# Mutating a minibinder against a Bradyrhizobium Rap1a/Tai family immunity protein

A tyrosine flanked by two nearby prolines marks the binding site on this target, a Rap1a/Tai family immunity protein from Bradyrhizobium. Their rings offer a largely nonpolar surface, with an arginine and a lysine adding positive charge. Every structure and binding effect described here was computed, not measured.

Target sequence: MMLRWFAAVAALACSTSPASPYFDTGNSLYELCQNPRTYPICLGTIIGHYDMLLANGYDCGPDNQRTKQQIMDIVVKYLKDNPAERSDVAALATYRAMTAAFACKQIPKG

Starting minibinder, 84 residues: QDVFGEDGLAKNYLLKVLGKGNEKKAEDIVKKLKDALKKNGLDSEYISEKDLEKAAEILKDVLEDYFDDDDAEFIADFFAMEAQ

Here is the predicted structure of the unmutated complex.
Amino acid sequence: MMLRWFAAVAALACSTSPASPYFDTGNSLYELCQNPRTYPICLGTIIGHYDMLLANGYDCGPDNQRTKQQIMDIVVKYLKDNPAERSDVAALATYRAMTAAFACKQIPKG
Amino acid sequence: QDVFGEDGLAKNYLLKVLGKGNEKKAEDIVKKLKDALKKNGLDSEYISEKDLEKAAEILKDVLEDYFDDDDAEFIADFFAMEAQ
Repeated sequence: MMLRWFAAVAALACSTSPASPYFDTGNSLYELCQNPRTYPICLGTIIGHYDMLLANGYDCGPDNQRTKQQIMDIVVKYLKDNPAERSDVAALATYRAMTAAFACKQIPKG
Repeated sequence: QDVFGEDGLAKNYLLKVLGKGNEKKAEDIVKKLKDALKKNGLDSEYISEKDLEKAAEILKDVLEDYFDDDDAEFIADFFAMEAQ
């Protein structure tokens, strides 16, 4: 096999990224959402972020009308429209997308 | 939430997999998935945990007309879990 002369090595060198203190950035989340094999991971990650936002006392209005698909679509569109923000933590991207779309307000309660 | 509904998760996922210009094909596949569940006595709007494996097999059998076995199995499992 003629692969020993390392065309694959050059491709690997082009993919290095600096380490993040968080597991996902906006970029990695966006890529999870584009790949059919990782799409369920994208969905679960975004919904987990949304649930944690609510658990931390944010009021995003009535949520009985929202589907997982709608929440994911809002976050993915935000990432698509805001490429400069994709280097940030993925949970911040979800936070920004949700607050822009639903006017979420943190209400400190007792 | 209706996974197999208009603008539901199943149609949107299939649009992404099939590529641009395939909205009618995605809609047709979703209709066949709903019809297959109904024919087997299952409600496409809610799949109980007991019926999860049965639903996944039914969905896989439909999807095998459009995808290879591994992809059909993956997609079927994904849709069944979300319809639970």

The binder met the site mainly through two helices. On helix 1, Y13, K16 and V17 gathered around target P36 and Y39, while N12 touched target Q69. On helix 4, F74 lay against target R37 and P40, and F78 against target Y39, P40 and L43. Binder D71 and E82 formed salt bridges with target R37 and K68, respectively. Each round mutated the template, meaning the best design up to that point.

## Round 1: F78->W

F78->W was expected to weaken the complex greatly. The phenylalanine on helix 4 had rested on target Y39, P40 and L43. Tryptophan offered a larger aromatic ring, but this variant could not be placed reliably, leaving no new contacts to explain the result. The template was kept.

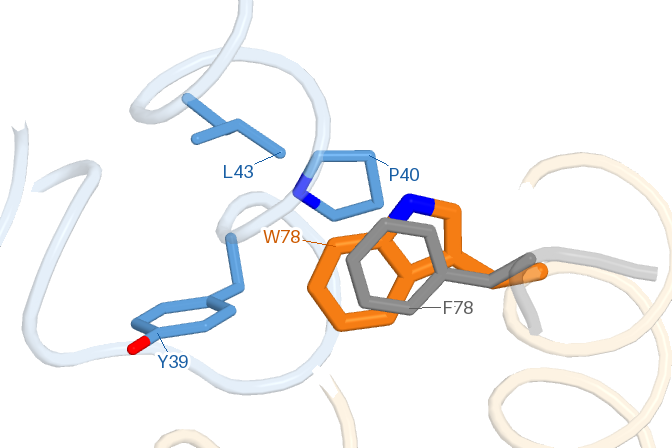
Binder F78->W beside target Y39, P40 and L43, with the old side chain gray, the new one orange and target residues blue. Here and below, any dashes link polar atoms that lie close in one sampled model; a bond that most other predictions lack is treated as absent in the text.

## Round 2: Y13->W, D70->Q and F74->V

The test of Y13->W, D70->Q and F74->V gave a far looser predicted binder than the template. Binder Y13 had hydrogen-bonded to the backbone of target P36, F74 had covered target R37 and P40, and D70 had only grazed that arginine. No dependable pose emerged, perhaps because a hydroxyl and an aromatic contact were removed together.

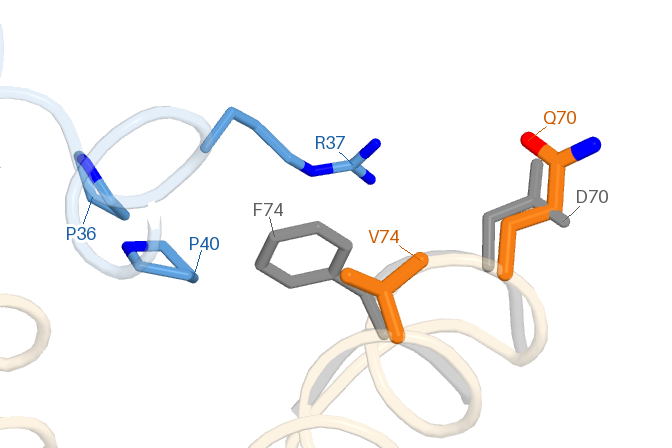
Binder F74->V and D70->Q, overlaid on the template pose, near target P36, R37 and P40.

## Round 3: Y13->F and F78->T

Put simply, Y13->F with F78->T made the modelled binder stick far less tightly. Its position on the target became uncertain. Phenylalanine lacks the hydroxyl that probably bonded to target P36, and threonine offers little surface for target Y39, P40 and L43, so either mutation could have been responsible.

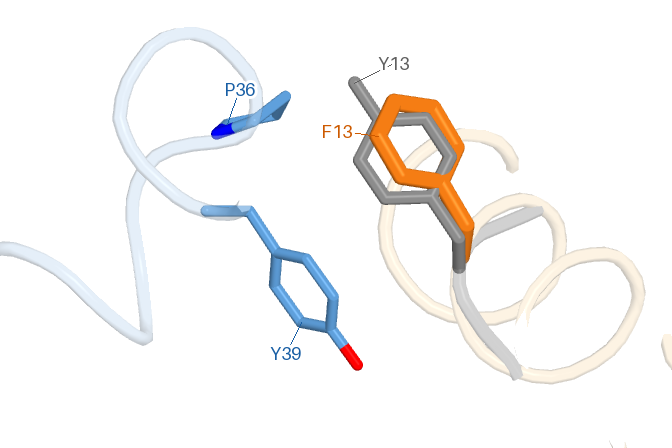
Binder Y13->F, overlaid on the template pose, near target P36 and Y39.

## Round 4: N12->D and E82->L

The binder bearing N12->D and E82->L fell far below the template in predicted binding. Aspartate added a charge where binder N12 had touched target Q69, and leucine removed the charge that had paired with target K68. With no settled pose and both made at once, their effects could not be separated.

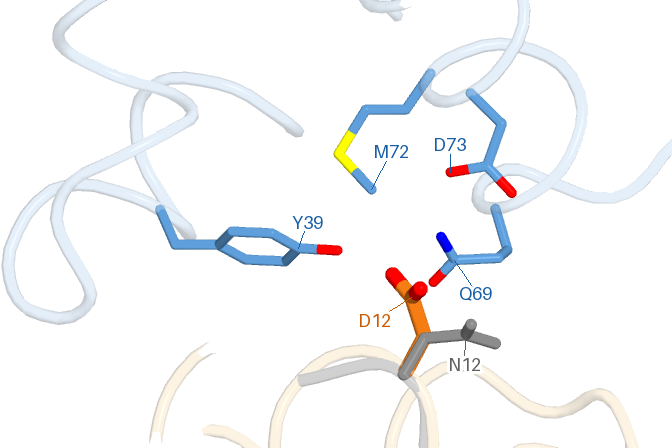
Binder N12->D, overlaid on the template pose, near target Y39, Q69, M72 and D73.

## Round 5: V17->W

Set against the template, the V17->W variant was predicted to bind more tightly. Valine on helix 1 had reached only target P36, whereas tryptophan lay against both P36 and R37. Its broad ring probably covered more of this target loop, since both proline and arginine pair well with aromatic faces. This variant became the template.

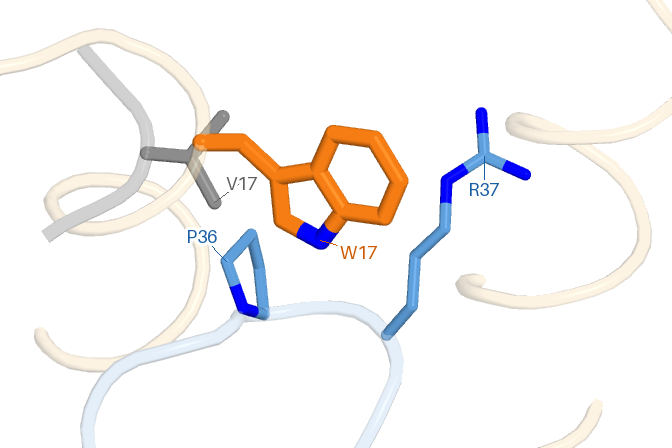
Binder V17->W beside target P36 and R37.

## Round 6: Y13->L and K16->E

Y13->L with K16->E was expected to weaken the complex severely. Binder Y13 had contacted target P36, Y39 and P40, and K16 had leaned on target Y39. Leucine gave up the ring and its hydrogen bond, while glutamate reversed a charge. Either may explain why no clear pose was found.

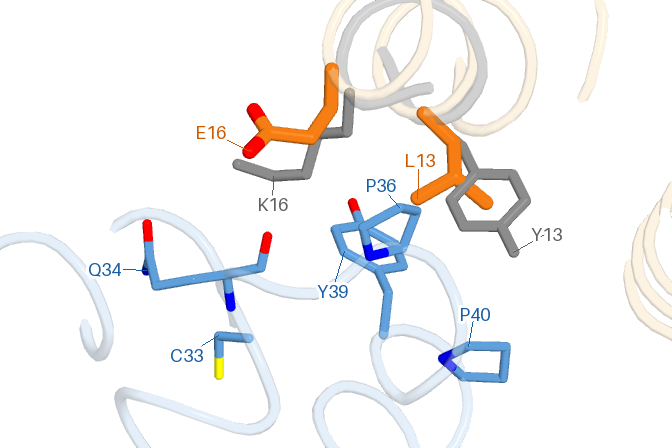
Binder Y13->L and K16->E, overlaid on the template pose, near target Q34, P36, Y39 and P40.

## Round 7: F78->E

F78->E was evaluated alone, and the result was a far looser predicted binder with no reliable placement. The patch formed by target Y39, P40 and L43 had held a phenyl ring. Burying a carboxylate there would probably cost its hydration without offering a countercharge.

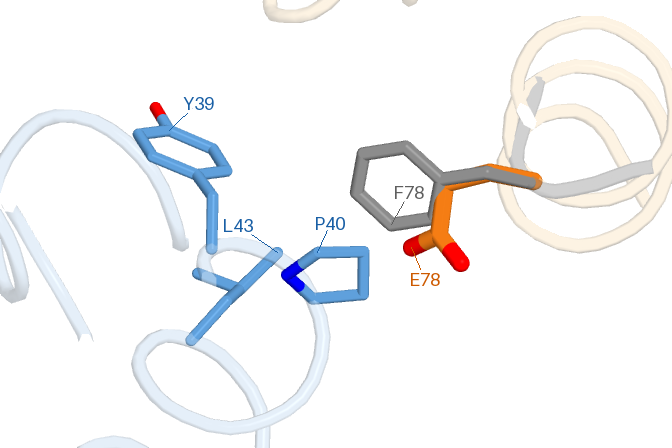
Binder F78->E, overlaid on the template pose, near target Y39, P40 and L43.

## Round 8: E82->Y

In short, E82->Y made the binder stick much less tightly in the prediction. Tyrosine could not replace the salt bridge from helix 4 to target K68, and the pose became uncertain. This single mutation suggested that the charge pair mattered, although the added bulk may also have hurt.

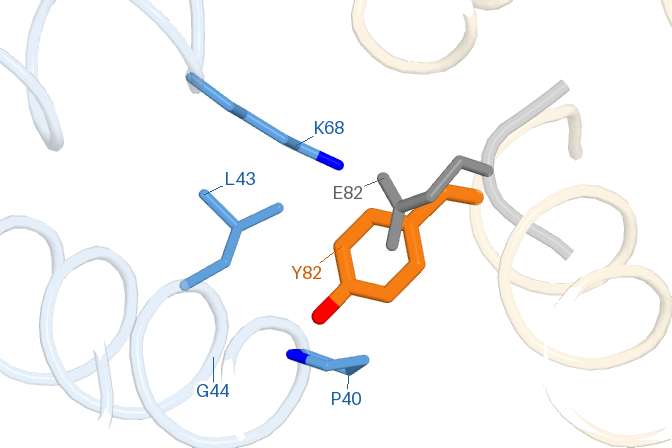
Binder E82->Y near target P40, L43, G44 and K68.

## Round 9: Q1->Y, Y13->D and E82->I

The binder bearing Q1->Y, Y13->D and E82->I was computed to underperform the template by a wide margin. Its terminal Q1 had touched target T67 and hydrogen-bonded to the backbone of target K68. The Y13 ring and E82 charge were removed too, so the lack of a stable pose had several possible causes.

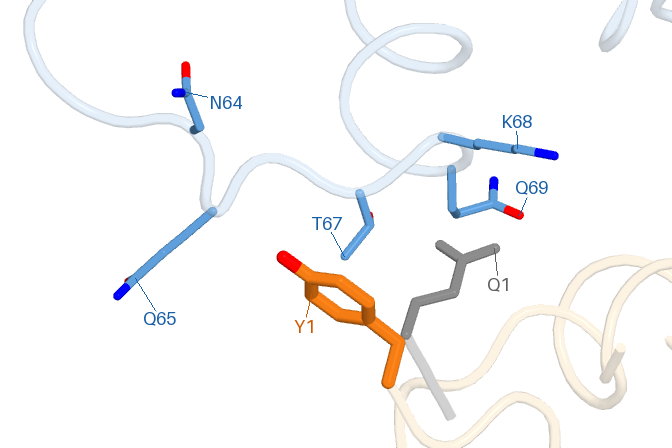
Binder Q1->Y, overlaid on the template pose, near target T67, K68 and Q69.

## Round 10: D28->K and F78->W

Compared with the template, the variant with D28->K and F78->W was predicted to bind more tightly. Binder W78 kept the contacts with target Y39, P40 and L43, while position 28 on helix 2 had no lasting target contact before or after. Elsewhere, binder L9 gained target L43 and Q69, and F74 lost target R37, suggesting that the interface had shifted.

The same tryptophan had fared poorly in round 1, without binder W17 or K28. Its effect therefore seemed to depend on one or both of them. D28->K and F78->W were carried forward.

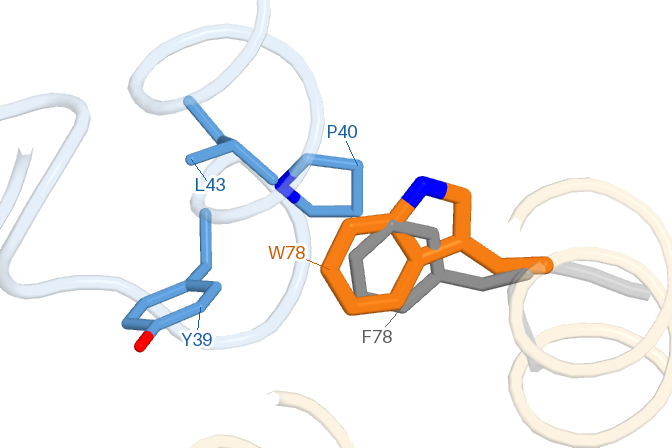
Binder F78->W beside target Y39, P40 and L43.

## Round 11: D7->N, L9->I and K16->L

D7->N, L9->I and K16->L together were expected to weaken the complex greatly. Binder D7 had just brushed target Q69, L9 had met target L43 and Q69, and K16 had met target P36 and Y39. Isoleucine branches closer to the backbone than leucine and may have fitted poorly, but there was no trustworthy pose to confirm it.

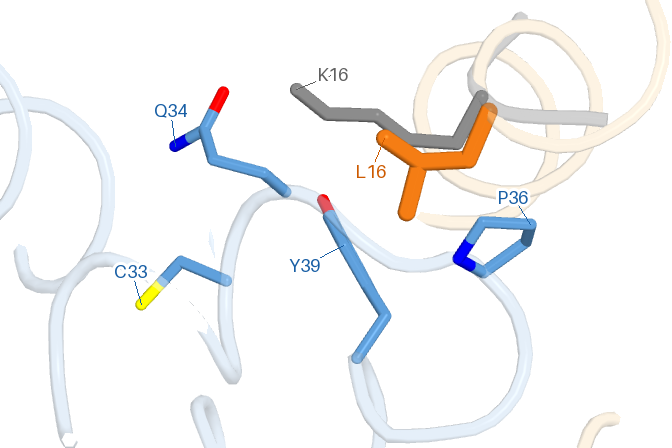
Binder K16->L, overlaid on the template pose, near target C33, Q34, P36 and Y39.

## Round 12: K11->Y, K16->L and K20->E

The test of K11->Y, K16->L and K20->E gave a tighter predicted binder than the template. On helix 1, L16 retained the lysine's contacts with target P36 and Y39 and added target Q34. Binder positions 11 and 20 made no persistent target contact in either form. Leucine plausibly suited the nonpolar rings, but it was never tested alone, and it had not rescued round 11. All three mutations entered the template.

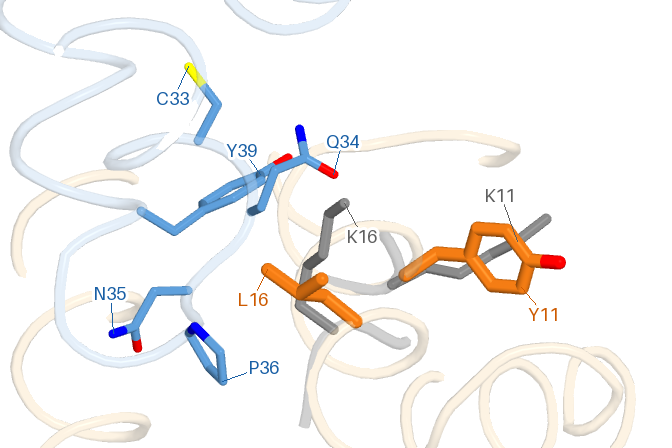
Binder K16->L and K11->Y, shown with target Q34, P36 and Y39.

## Round 13: E27->K

Put simply, E27->K made the modelled binder stick less tightly. Neither side chain at this helix 2 position steadily touched the target, yet binder Y13 lost its contact with target P40. The contacts did not explain how the charge reversal acted, and the template stayed as it was.

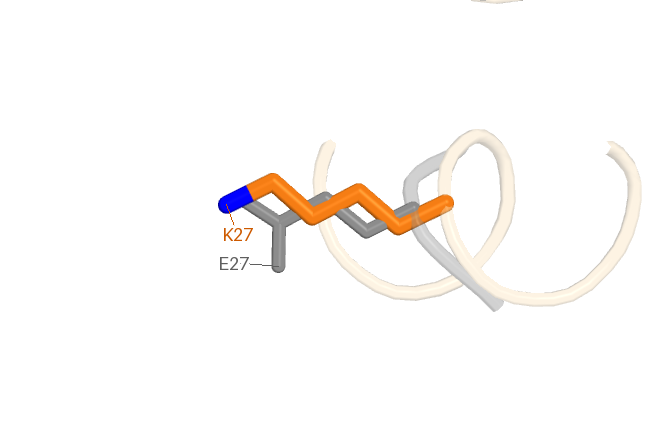
Binder E27->K, with no target residue close enough to draw.

## Round 14: D7->S, F74->M and E82->N

The binder bearing D7->S, F74->M and E82->N greatly underperformed the template in predicted binding and had no clear pose. Serine removed a negative charge near target D73. Any relief was apparently outweighed, perhaps by losing the ring on target P40 or the salt bridge to target K68.

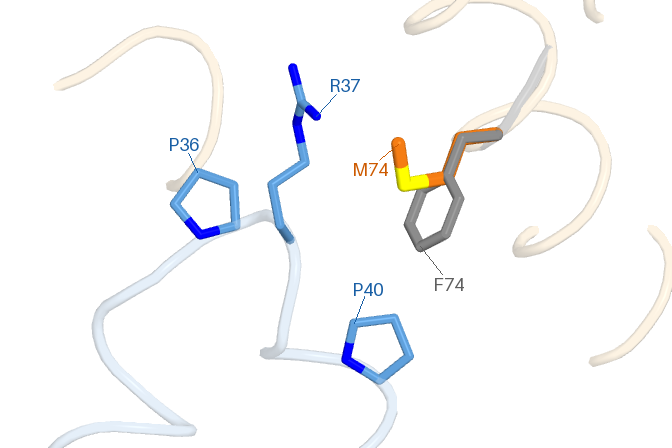
Binder F74->M, overlaid on the template pose, near target P36, R37 and P40.

## Round 15: L9->M, W17->I and W78->F

Against the template, the variant with L9->M, W17->I and W78->F was predicted to bind more weakly. Binder M9 added target Y39 and Q69 to its L43 contact, F78 kept the tryptophan's partners, and F74 regained target R37. However, binder I17 lost target R37, Y13 lost target P40, and L16 lost target Q34. The new contacts may not have made up for two smaller side chains, and the template retained both tryptophans.

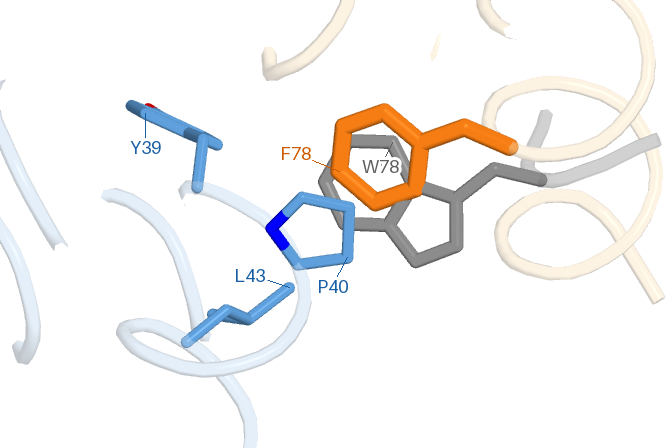
Binder W78->F beside target Y39, P40 and L43.

## Round 16: L9->Q, N12->D and L16->Q

L9->Q, N12->D and L16->Q were expected to weaken the complex sharply. These helix 1 positions had covered target Q34, P36, Y39, L43 and Q69. The variant could not be positioned with confidence, possibly because this more polar face was harder to bury.

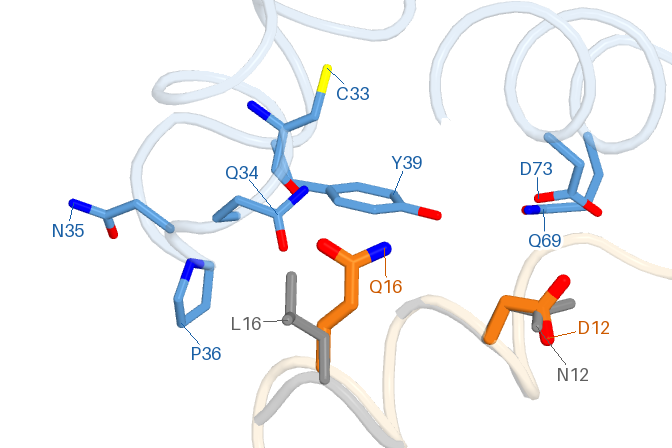
Binder L16->Q and N12->D, overlaid on the template pose, near target Q34, P36, Y39, Q69 and D73.

## Round 17: Y13->F, L16->K and E82->K

Evaluating Y13->F, L16->K and E82->K yielded a far looser predicted binder with an uncertain pose. The mutations removed the hydroxyl near target P36, restored a charge beside target Y39, and turned the partner of target K68 positive. Repulsion between the lysines was one plausible contributor.

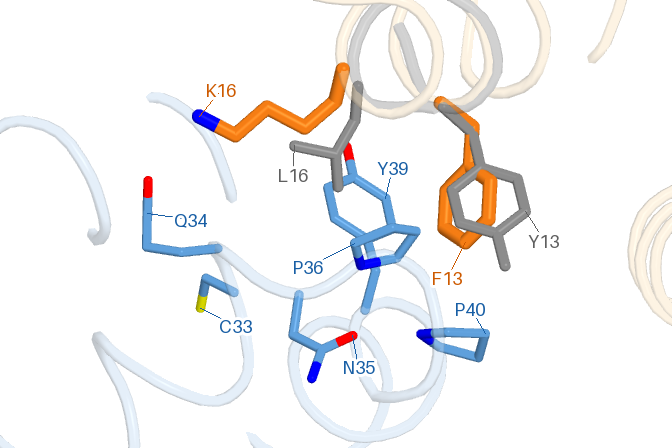
Binder Y13->F and L16->K, overlaid on the template pose, near target Q34, P36, Y39 and P40.

## Round 18: Q1->N, D71->E and E82->D

In short, Q1->N, D71->E and E82->D made the modelled binder stick far less tightly. Each kept its functional group but changed length, and no dependable pose remained. The hydrogen bond to the target K68 backbone, or the salt bridges to target R37 and K68, may have required a precise reach.

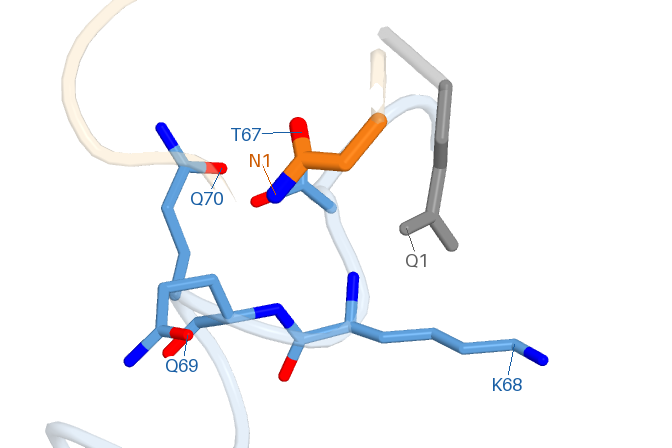
Binder Q1->N, overlaid on the template pose, near target T67, K68, Q69 and Q70.

## Round 19: L16->Y, D71->A and E82->Q

The binder bearing L16->Y, D71->A and E82->Q was computed to fall far short of the template. It neutralized the partners of target R37 and K68 and put a larger ring where leucine had met target Q34, P36 and Y39. Lost attraction or crowding could explain its unresolved placement.

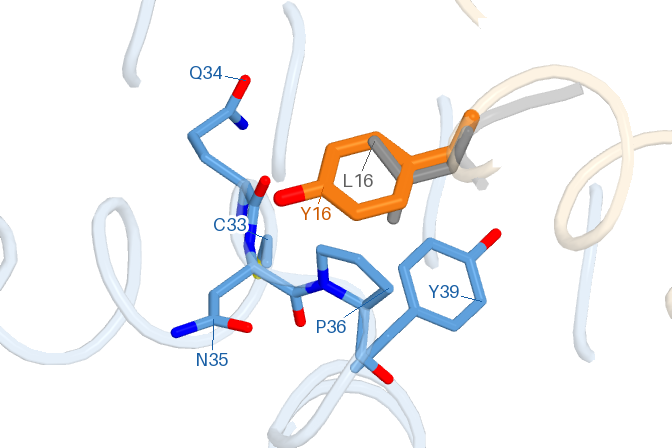
Binder L16->Y, overlaid on the template pose, near target Q34, P36 and Y39.

## The final design

The best design came from round 12 and was predicted to bind far better than the start. It carried K11->Y, K16->L, V17->W, K20->E, D28->K and F78->W.

Final sequence: QDVFGEDGLAYNYLLLWLGEGNEKKAEKIVKKLKDALKKNGLDSEYISEKDLEKAAEILKDVLEDYFDDDDAEFIADWFAMEAQ

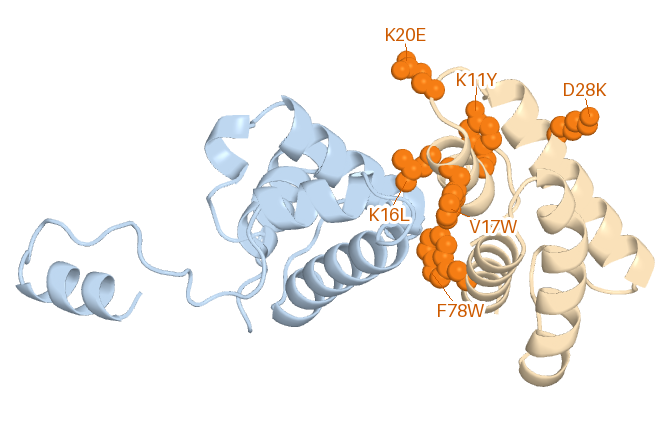
The final complex, with the target pale blue, the binder pale orange and side chains that differ from the start as orange spheres.

## What this target wants from a binder

The predictions favored broad nonpolar coverage of target P36, Y39, P40 and L43. Tryptophan at binder position 17 had the clearest support, having helped on its own. Binder W78 and L16 belonged to improved combinations but also appeared in poor variants, so context mattered. The favored interface also kept leucine at binder position 9, phenylalanine at 74, and tyrosine at 13 with its hydrogen bond to the target P36 backbone.

Around this patch, the predictions favored retaining binder E82 opposite target K68, D71 opposite target R37, and the neutral amides Q1 and N12. Of these, only E82 was mutated alone. They argued against a negative charge at binder position 78 and lysine at 27, and every variant that replaced binder Y13 or E82, even conservatively, was predicted to bind far more weakly.